# Mutational analysis of a nanobody designed against RsfS

The starting design was a 117-residue nanobody (VHH) directed at the ribosomal silencing factor RsfS from Candidatus Cloacimonadota. All structures and binding effects described here are model predictions, not experimental findings.

Target sequence: MEPKLEEKVASIINWMKEKKAENIVSINVAGKSDYTDYLIICSGSGELHNRAIADNIKDKAEEHDFGKYAVEGYDNGVWILMDFIDIIVHIFTEEKRKYYEIEDIWNINSKRFSEKKEENGQR

Starting nanobody sequence: QVQLVESGGGLVQPGGSLRLSCAASRSLSDFMVVGWYRQAPGKERESVASHIGRRYTLYADSVKGRFTISRDNAKNTVYLQMNSLKPEDTAVYYCTTIDKETVEQSWGQGTQVTVSS

Backbone model:
Amino acid sequence: MEPKLEEKVASIINWMKEKKAENIVSINVAGKSDYTDYLIICSGSGELHNRAIADNIKDKAEEHDFGKYAVEGYDNGVWILMDFIDIIVHIFTEEKRKYYEIEDIWNINSKRFSEKKEENGQR
Amino acid sequence: QVQLVESGGGLVQPGGSLRLSCAASRSLSDFMVVGWYRQAPGKERESVASHIGRRYTLYADSVKGRFTISRDNAKNTVYLQMNSLKPEDTAVYYCTTIDKETVEQSWGQGTQVTVSS
Repeated sequence: MEPKLEEKVASIINWMKEKKAENIVSINVAGKSDYTDYLIICSGSGELHNRAIADNIKDKAEEHDFGKYAVEGYDNGVWILMDFIDIIVHIFTEEKRKYYEIEDIWNINSKRFSEKKEENGQR
Repeated sequence: QVQLVESGGGLVQPGGSLRLSCAASRSLSDFMVVGWYRQAPGKERESVASHIGRRYTLYADSVKGRFTISRDNAKNTVYLQMNSLKPEDTAVYYCTTIDKETVEQSWGQGTQVTVSS
């Protein structure tokens, strides 16, 4: 049985923490976006770290029946996108994270969504 | 590094159509994001339509149902078909890409679209 959305979000955040992902942010976009319900963003220290984070998320999501997913950017590791349909995961190297506002890529008003962001990182 | 060259802009009456093209100097598969932004005089640049990764096609609410983004991978070209044009669609339209490896965003020079009687 597929877990409920908020259980899936909490699980992905925990799996990121298991691999020491930094600056974990989740953004609830349900009802405000036609594309997905949640964005979850984190950073690794480099390409190998990012791939390890993605690997843990992939393995755990398969064990917990999250359904089908797709991954892009895994081989280079600088920016990995994991598409779980109702949840989109972005894993950036910390250097590249700083150049970007994910909200602009996904056409989301950052002012309106800043109050729904949750910081879940280990700082 | 990529060169992006837009074409197809012009003057059109309300209700008309235009098709914009953006020729990229590299394979479109090199990019996580390929899309179109626009900027009207005195306004901030805004996203119009984008392809993100393999599966996502996004549109601004103001253009849904009227505009269609597409691409021809063999020609490294991205298109924006604009139908039912309104005066508020008047803007400079920019092609943009974000590289999968470097995460650097590139912009074309822009093409003017003017919707006026």

Residues are numbered sequentially along each chain, without an antibody numbering scheme. The nanobody sat across strands, helices and loops of the target. In CDR1, M32 packed on target E72, W79 and L81. In CDR2, I52 and L58 lay against target W106, while R55 and Y56 engaged target D83. In CDR3, I98 and V103 met target W79, and K100 formed a salt bridge with target E72. Framework residues Y37 and K64 bonded to target D104 and D34, respectively.

Mutations always refer to the nanobody. Each design was built on and compared with the template, meaning the best design up to that point.

## 1. L58G

Binding to the target under L58G was predicted to be preserved. In CDR2, leucine had packed on target Y35 and W106, whereas glycine only grazed target W106 and N107. New hydrogen bonds from nanobody S47 and S50 to the target's D104, I105 and N107 may have offset the lost packing. The starting design remained the template.

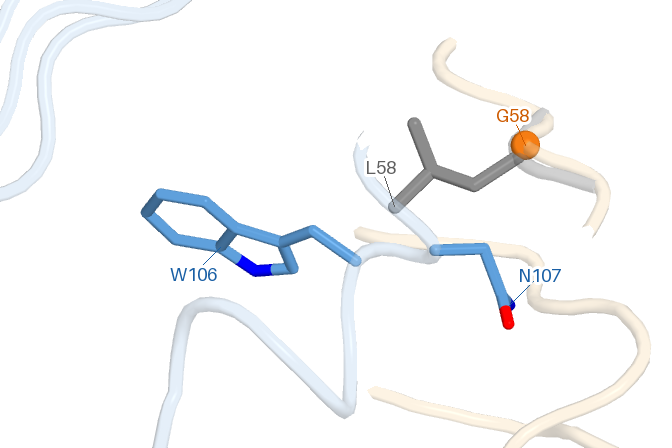
L58G near target W106 and N107, with the old binder laid onto the new pose; close-ups show the old side chain in gray, the new one in orange and target residues in blue. Here and below, any dashes link polar atoms that lie close in one sampled model; only those that persist from model to model count as bonds in the text.

## 2. I98V

In silico, the I98V variant's affinity was on par with the template's. The shorter CDR3 side chain still packed on target W79 and traded target I105 for Y100. Valine retains isoleucine's branched, nonpolar character, which may explain the tolerance. The mutation was not kept.

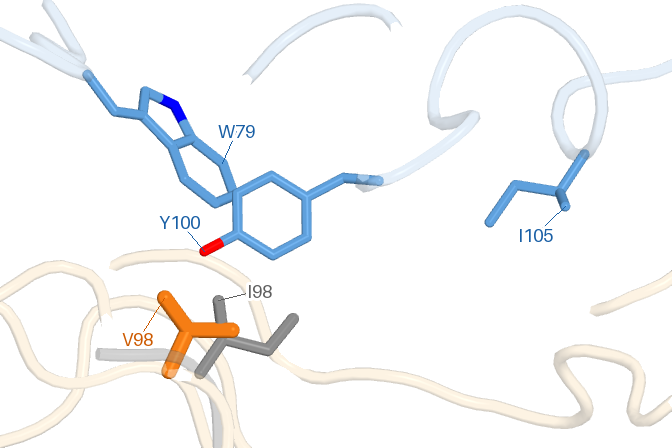
I98V with target W79, Y100 and I105.

## 3. G53R

Variant G53R was predicted to be affinity-lowering. The CDR2 glycine had made only glancing contact with target E72. Arginine could in principle pair with that acid, but the complex could not be modelled with confidence. The site may lack room for so long a side chain, and the template was unchanged.

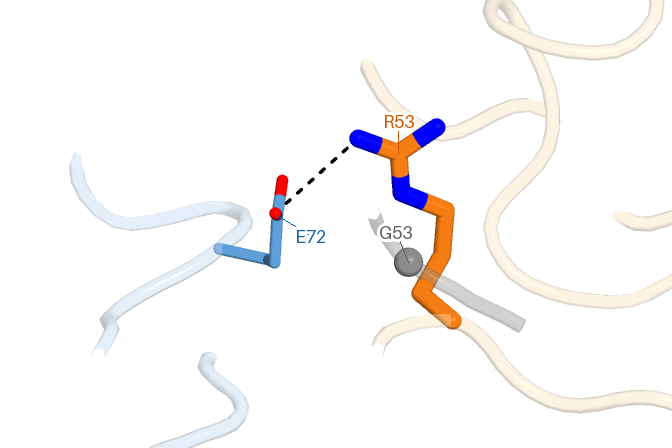
G53R beside target E72.

## 4. Y56R

Our calculations indicated that Y56R favored complex formation with the target. In CDR2, tyrosine had hydrogen-bonded to target D83 and packed on D83, I88 and W106. Arginine formed a salt bridge with target D83, hydrogen-bonded to the backbone of target Y35 and I85, and packed on all three. Nanobody R55 gave up its own bridge to D83 and settled against target A70.

A long cation seemed well suited to a site offering both a carboxylate and backbone carbonyls. This design became the template.

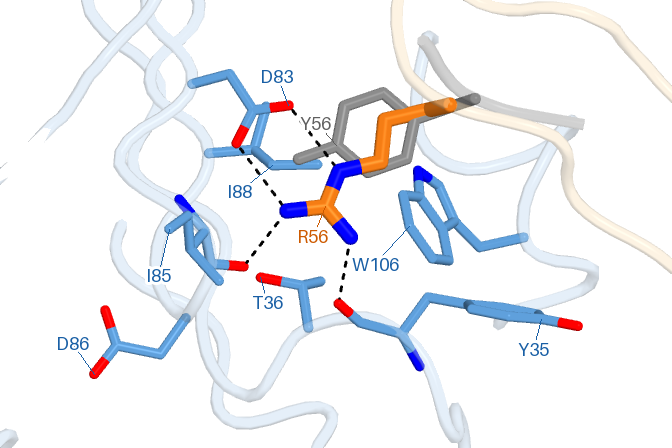
Y56R among target Y35, D83, I85, I88 and W106.

## 5. M32L

Predicted binding by the M32L variant trailed that of the template. The CDR1 methionine had spanned target E72, W79 and L81, but leucine packed only on W79. The pose shifted, and nanobody I52 lost its packing on target I105. A shorter, branched side chain probably could not cover the same surface, and methionine was retained.

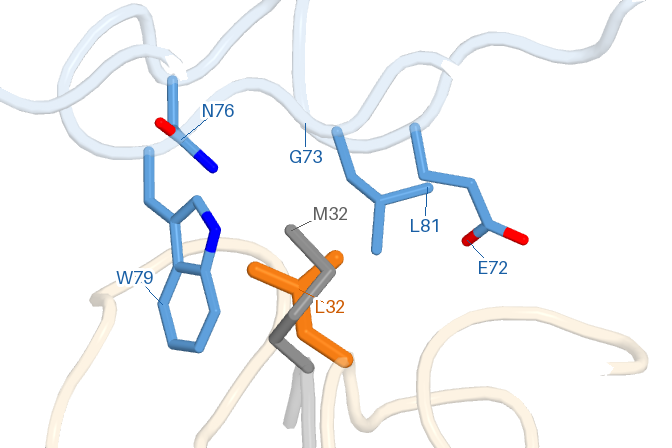
M32L with target E72, W79 and L81.

## 6. V33Y/G53L/I98L

Binding to the target under V33Y/G53L/I98L was predicted to be severely impaired, and no reliable pose emerged. In the template, V33 of CDR1 had packed on target I105, G53 had lain near target E72, and I98 had packed on target W79 and Y100. Added bulk at 33 and 53 may have crowded the interface, although the individual effects could not be separated. None of the mutations was kept.

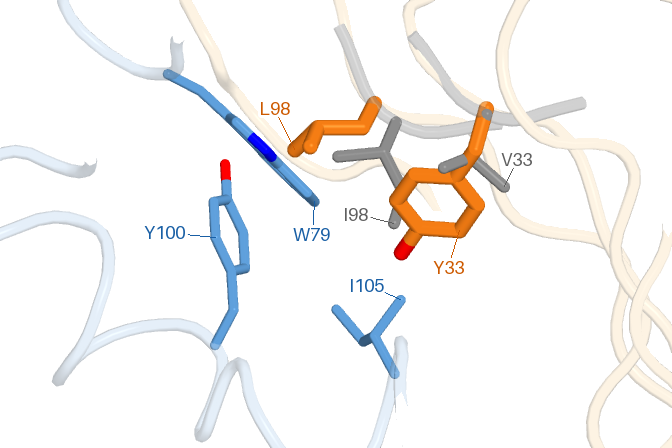
I98L and V33Y with target W79, Y100 and I105.

## 7. E101Q

The E101Q variant's computed affinity matched the template's. Glutamate and glutamine at this CDR3 position both packed on target N76, suggesting that the contact did not depend on a negative charge. The template stayed as it was.

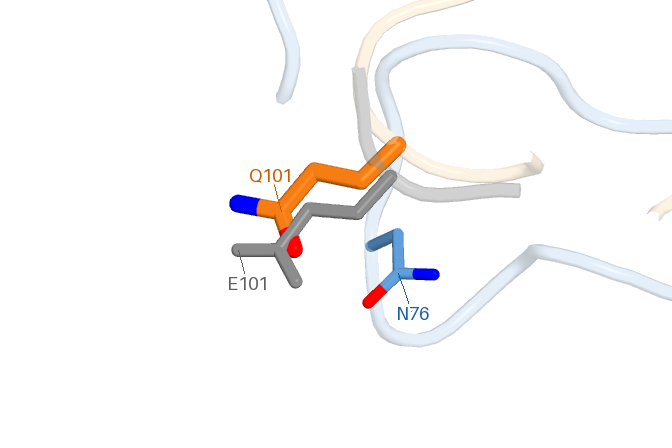
E101Q beside target N76.

## 8. M32I

Variant M32I was classed by the model as affinity-lowering. Isoleucine kept methionine's packing on target E72 and W79 but not on L81, and nanobody S47 lost its contacts with target I105. Both branched replacements thus missed target L81, suggesting that methionine's flexible reach mattered more than hydrophobicity alone. The mutation was discarded.

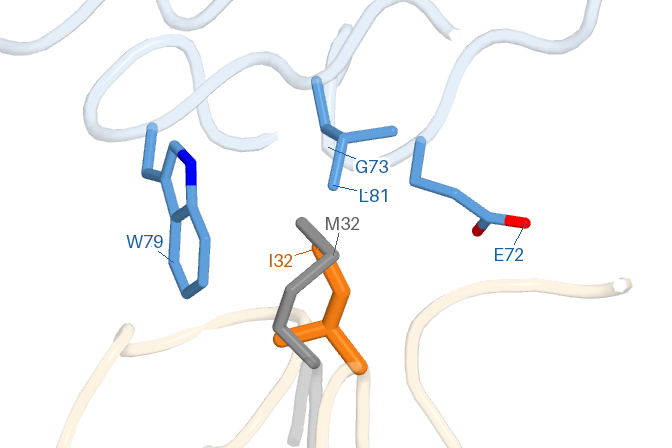
M32I with target E72, W79 and L81.

## 9. R55W

Our calculations indicated that R55W was neutral toward complex formation. Arginine and tryptophan at this CDR2 position both packed on target A70. With nanobody R56 now pairing with target D83, a charge at 55 appeared dispensable, yet the aromatic ring offered no advantage. The template kept R55.

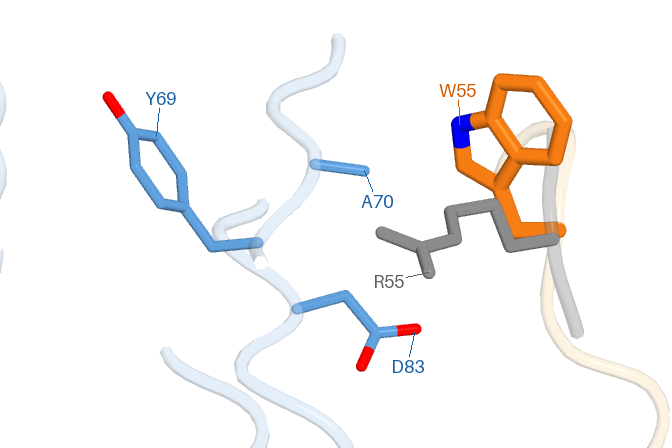
R55W with target Y69, A70 and D83.

## 10. R55S/E101S/V103Y

Modelled binding by the R55S/E101S/V103Y variant fell far behind that of the template, and the nanobody could not be placed with confidence. R55 had packed on target A70, E101 on target N76, and V103 among target W79, F92 and K96. Tyrosine may have been too large for the site that valine filled, but the two serines also removed packing surface, so the cause remained open. The design was dropped.

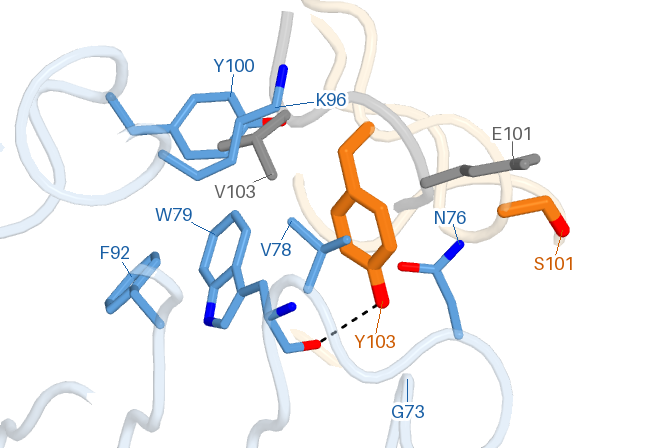
V103Y and E101S with target N76, W79, F92, K96 and Y100.

## 11. I98N/E101D/Q105T

Binding to the target under I98N/E101D/Q105T was predicted to be improved. All three mutations lay in CDR3. Asparagine packed on target W79 and Y100, as isoleucine had in the template. Aspartate hydrogen-bonded to target N76, where glutamate had only packed. Threonine, like glutamine, merely brushed target Y100, and also came near Y99. Elsewhere, nanobody V33 gained packing on target W79, and nanobody K100 lost its salt bridge with target E72.

The shorter acid may have been better placed for the amide of target N76, but this design alone could not apportion credit. It became the template with all three mutations.

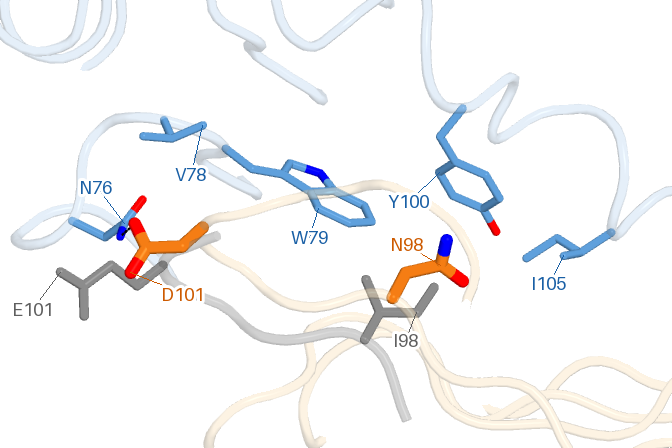
I98N and E101D with target N76, W79 and Y100.

## 12. M32R/R56Y/N98I

In silico, the M32R/R56Y/N98I variant's affinity declined sharply relative to the template. R32 kept methionine's packing on target W79 and L81, and added a salt bridge to target E72 and a hydrogen bond to the W79 backbone. Y56 packed on target Y35, T36 and I88 but lacked arginine's bonds to target D83 and I85. I98 packed on target W79 without reaching Y100.

The pose shifted, and new bonds to target K32 and S33 apparently did not compensate. The loss could not be assigned to one mutation, and none was kept.

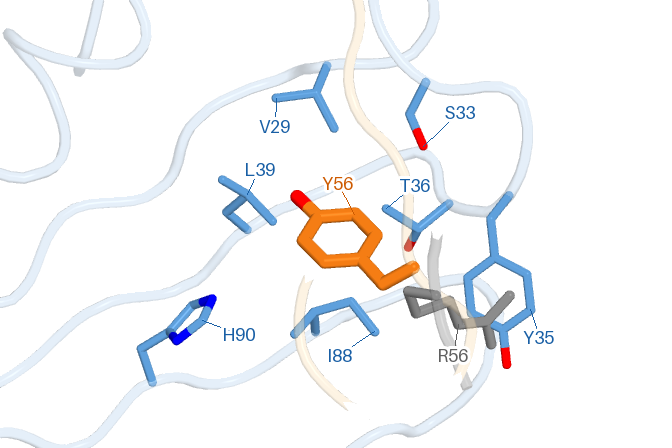
R56Y with target S33, Y35, T36 and I88.

## 13. G53Y/R56L/L58H

Variant G53Y/R56L/L58H was predicted to be strongly affinity-lowering and yielded no trustworthy pose. Within CDR2, it put a ring where glycine had skirted target E72 and L81, removed the cation paired with target D83, and made polar a side chain that had packed on target S33, I105 and W106. Any of these could have contributed. The template was retained.

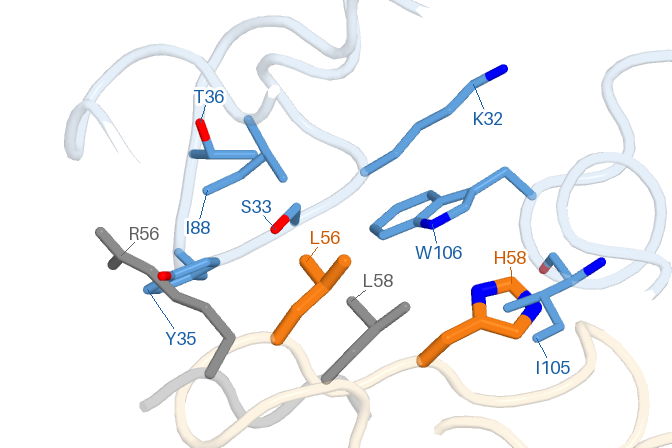
R56L and L58H with target Y35, I88, I105 and W106.

## 14. R56K

Our calculations indicated that R56K neither favored nor disfavored complex formation. Lysine preserved the salt bridge with target D83 and the hydrogen bond to the target I85 backbone. It lost packing on target Y35 and I85 but hydrogen-bonded to T36. The site therefore seemed to call for a long, positively charged side chain rather than arginine specifically. R56 stayed in the template.

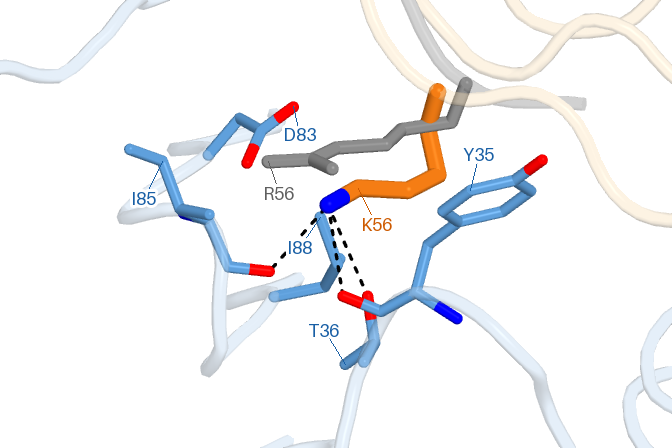
R56K among target Y35, T36, D83, I85 and I88.

## 15. N98I

Predicted binding by the N98I variant lagged behind that of the template. Isoleucine packed on target W79 but lost Y100, as did nanobody V103. This reversion isolated position 98 and showed that asparagine was preferred alongside nanobody D101 and T105. Isoleucine and valine had each reached target Y100 in earlier backgrounds, so the contacts did not fully explain the preference. N98 was retained.

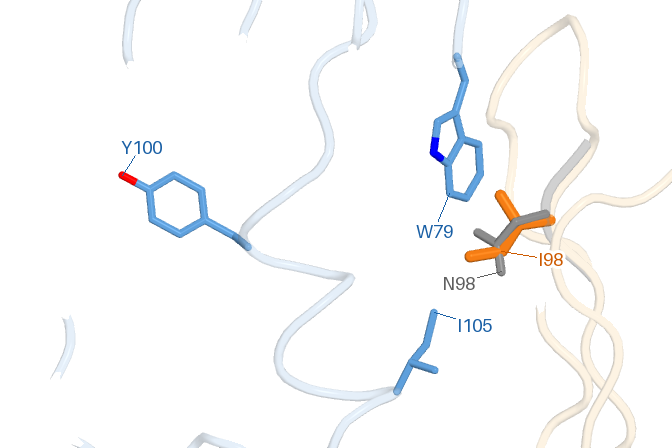
N98I with target W79, Y100 and I105.

## 16. G53A

Binding to the target under G53A was predicted to be maintained. Alanine packed on target E72 and L81, which glycine had scarcely reached, while nanobody S47 lost its contacts with target I105 and N107. There appeared to be room for a methyl group, whereas every design with a larger residue here had lacked a reliable pose. The template kept glycine.

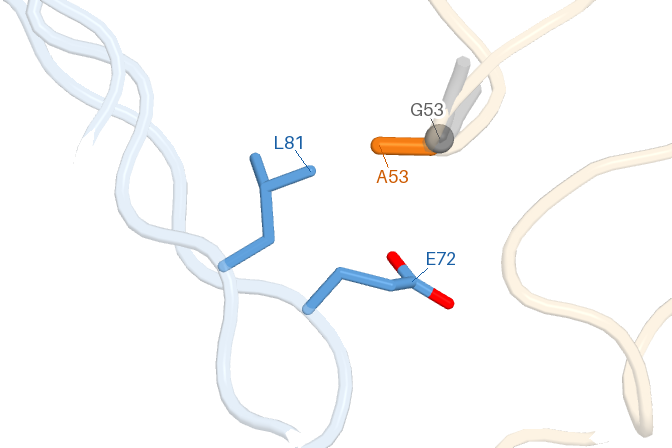
G53A with target E72 and L81.

## 17. R54E

The R54E variant's computed affinity improved over the template's. Like arginine, glutamate at this CDR2 position packed on target E72 and hydrogen-bonded to it through the nanobody backbone. Nanobody V33 gained packing on target I105. The mutation also brought a negative charge close to target E72, which would normally be unfavorable, so the contacts did not account for the gain. This design became the template.

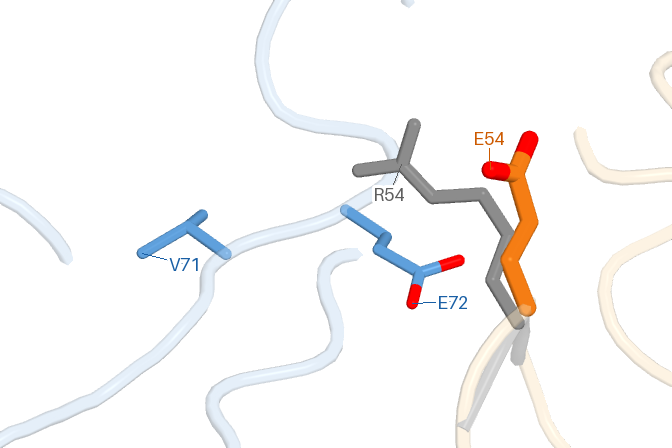
R54E with target V71 and E72.

## Overall best design

The best design carried R54E/Y56R/I98N/E101D/Q105T. It was predicted to bind far better than the starting nanobody, and its interface was modelled with confidence.

Final nanobody sequence: QVQLVESGGGLVQPGGSLRLSCAASRSLSDFMVVGWYRQAPGKERESVASHIGERRTLYADSVKGRFTISRDNAKNTVYLQMNSLKPEDTAVYYCTTNDKDTVETSWGQGTQVTVSS

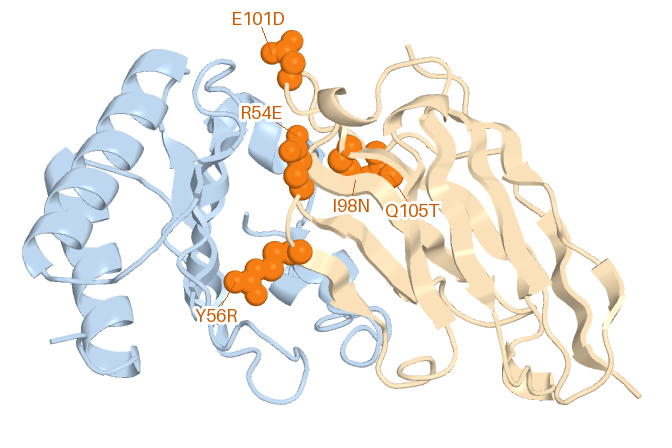
The whole final complex, with the target in pale blue, the nanobody in pale orange and side chains that differ from the start as orange spheres.

## What the predictions favored

The predictions favored a binder that covered two largely nonpolar patches of the target. Nanobody M32, V33, N98 and V103 gathered around target W79, with M32 extending to L81 and V103 to F92, K96 and Y100. Nanobody I52 and L58 packed on target I105 and W106, although L58 was dispensable in the starting background. Framework Y37 and S47 added hydrogen bonds to target D104, I105 and N107.

The clearest preferences were a long cation, arginine or lysine, at 56 to pair with target D83; flexible methionine at 32; and glycine or alanine at 53. Asparagine was favored over isoleucine at 98 in the later CDR3, and glutamate over arginine at 54, both for unclear reasons. Positions 55 and 101 tolerated loss of their charge.

The models argued against leucine or isoleucine at 32, large side chains at 53 and loss of the positive charge at 56. Tyrosine at 33 or 103 also warranted caution, although each was tested only together with other mutations.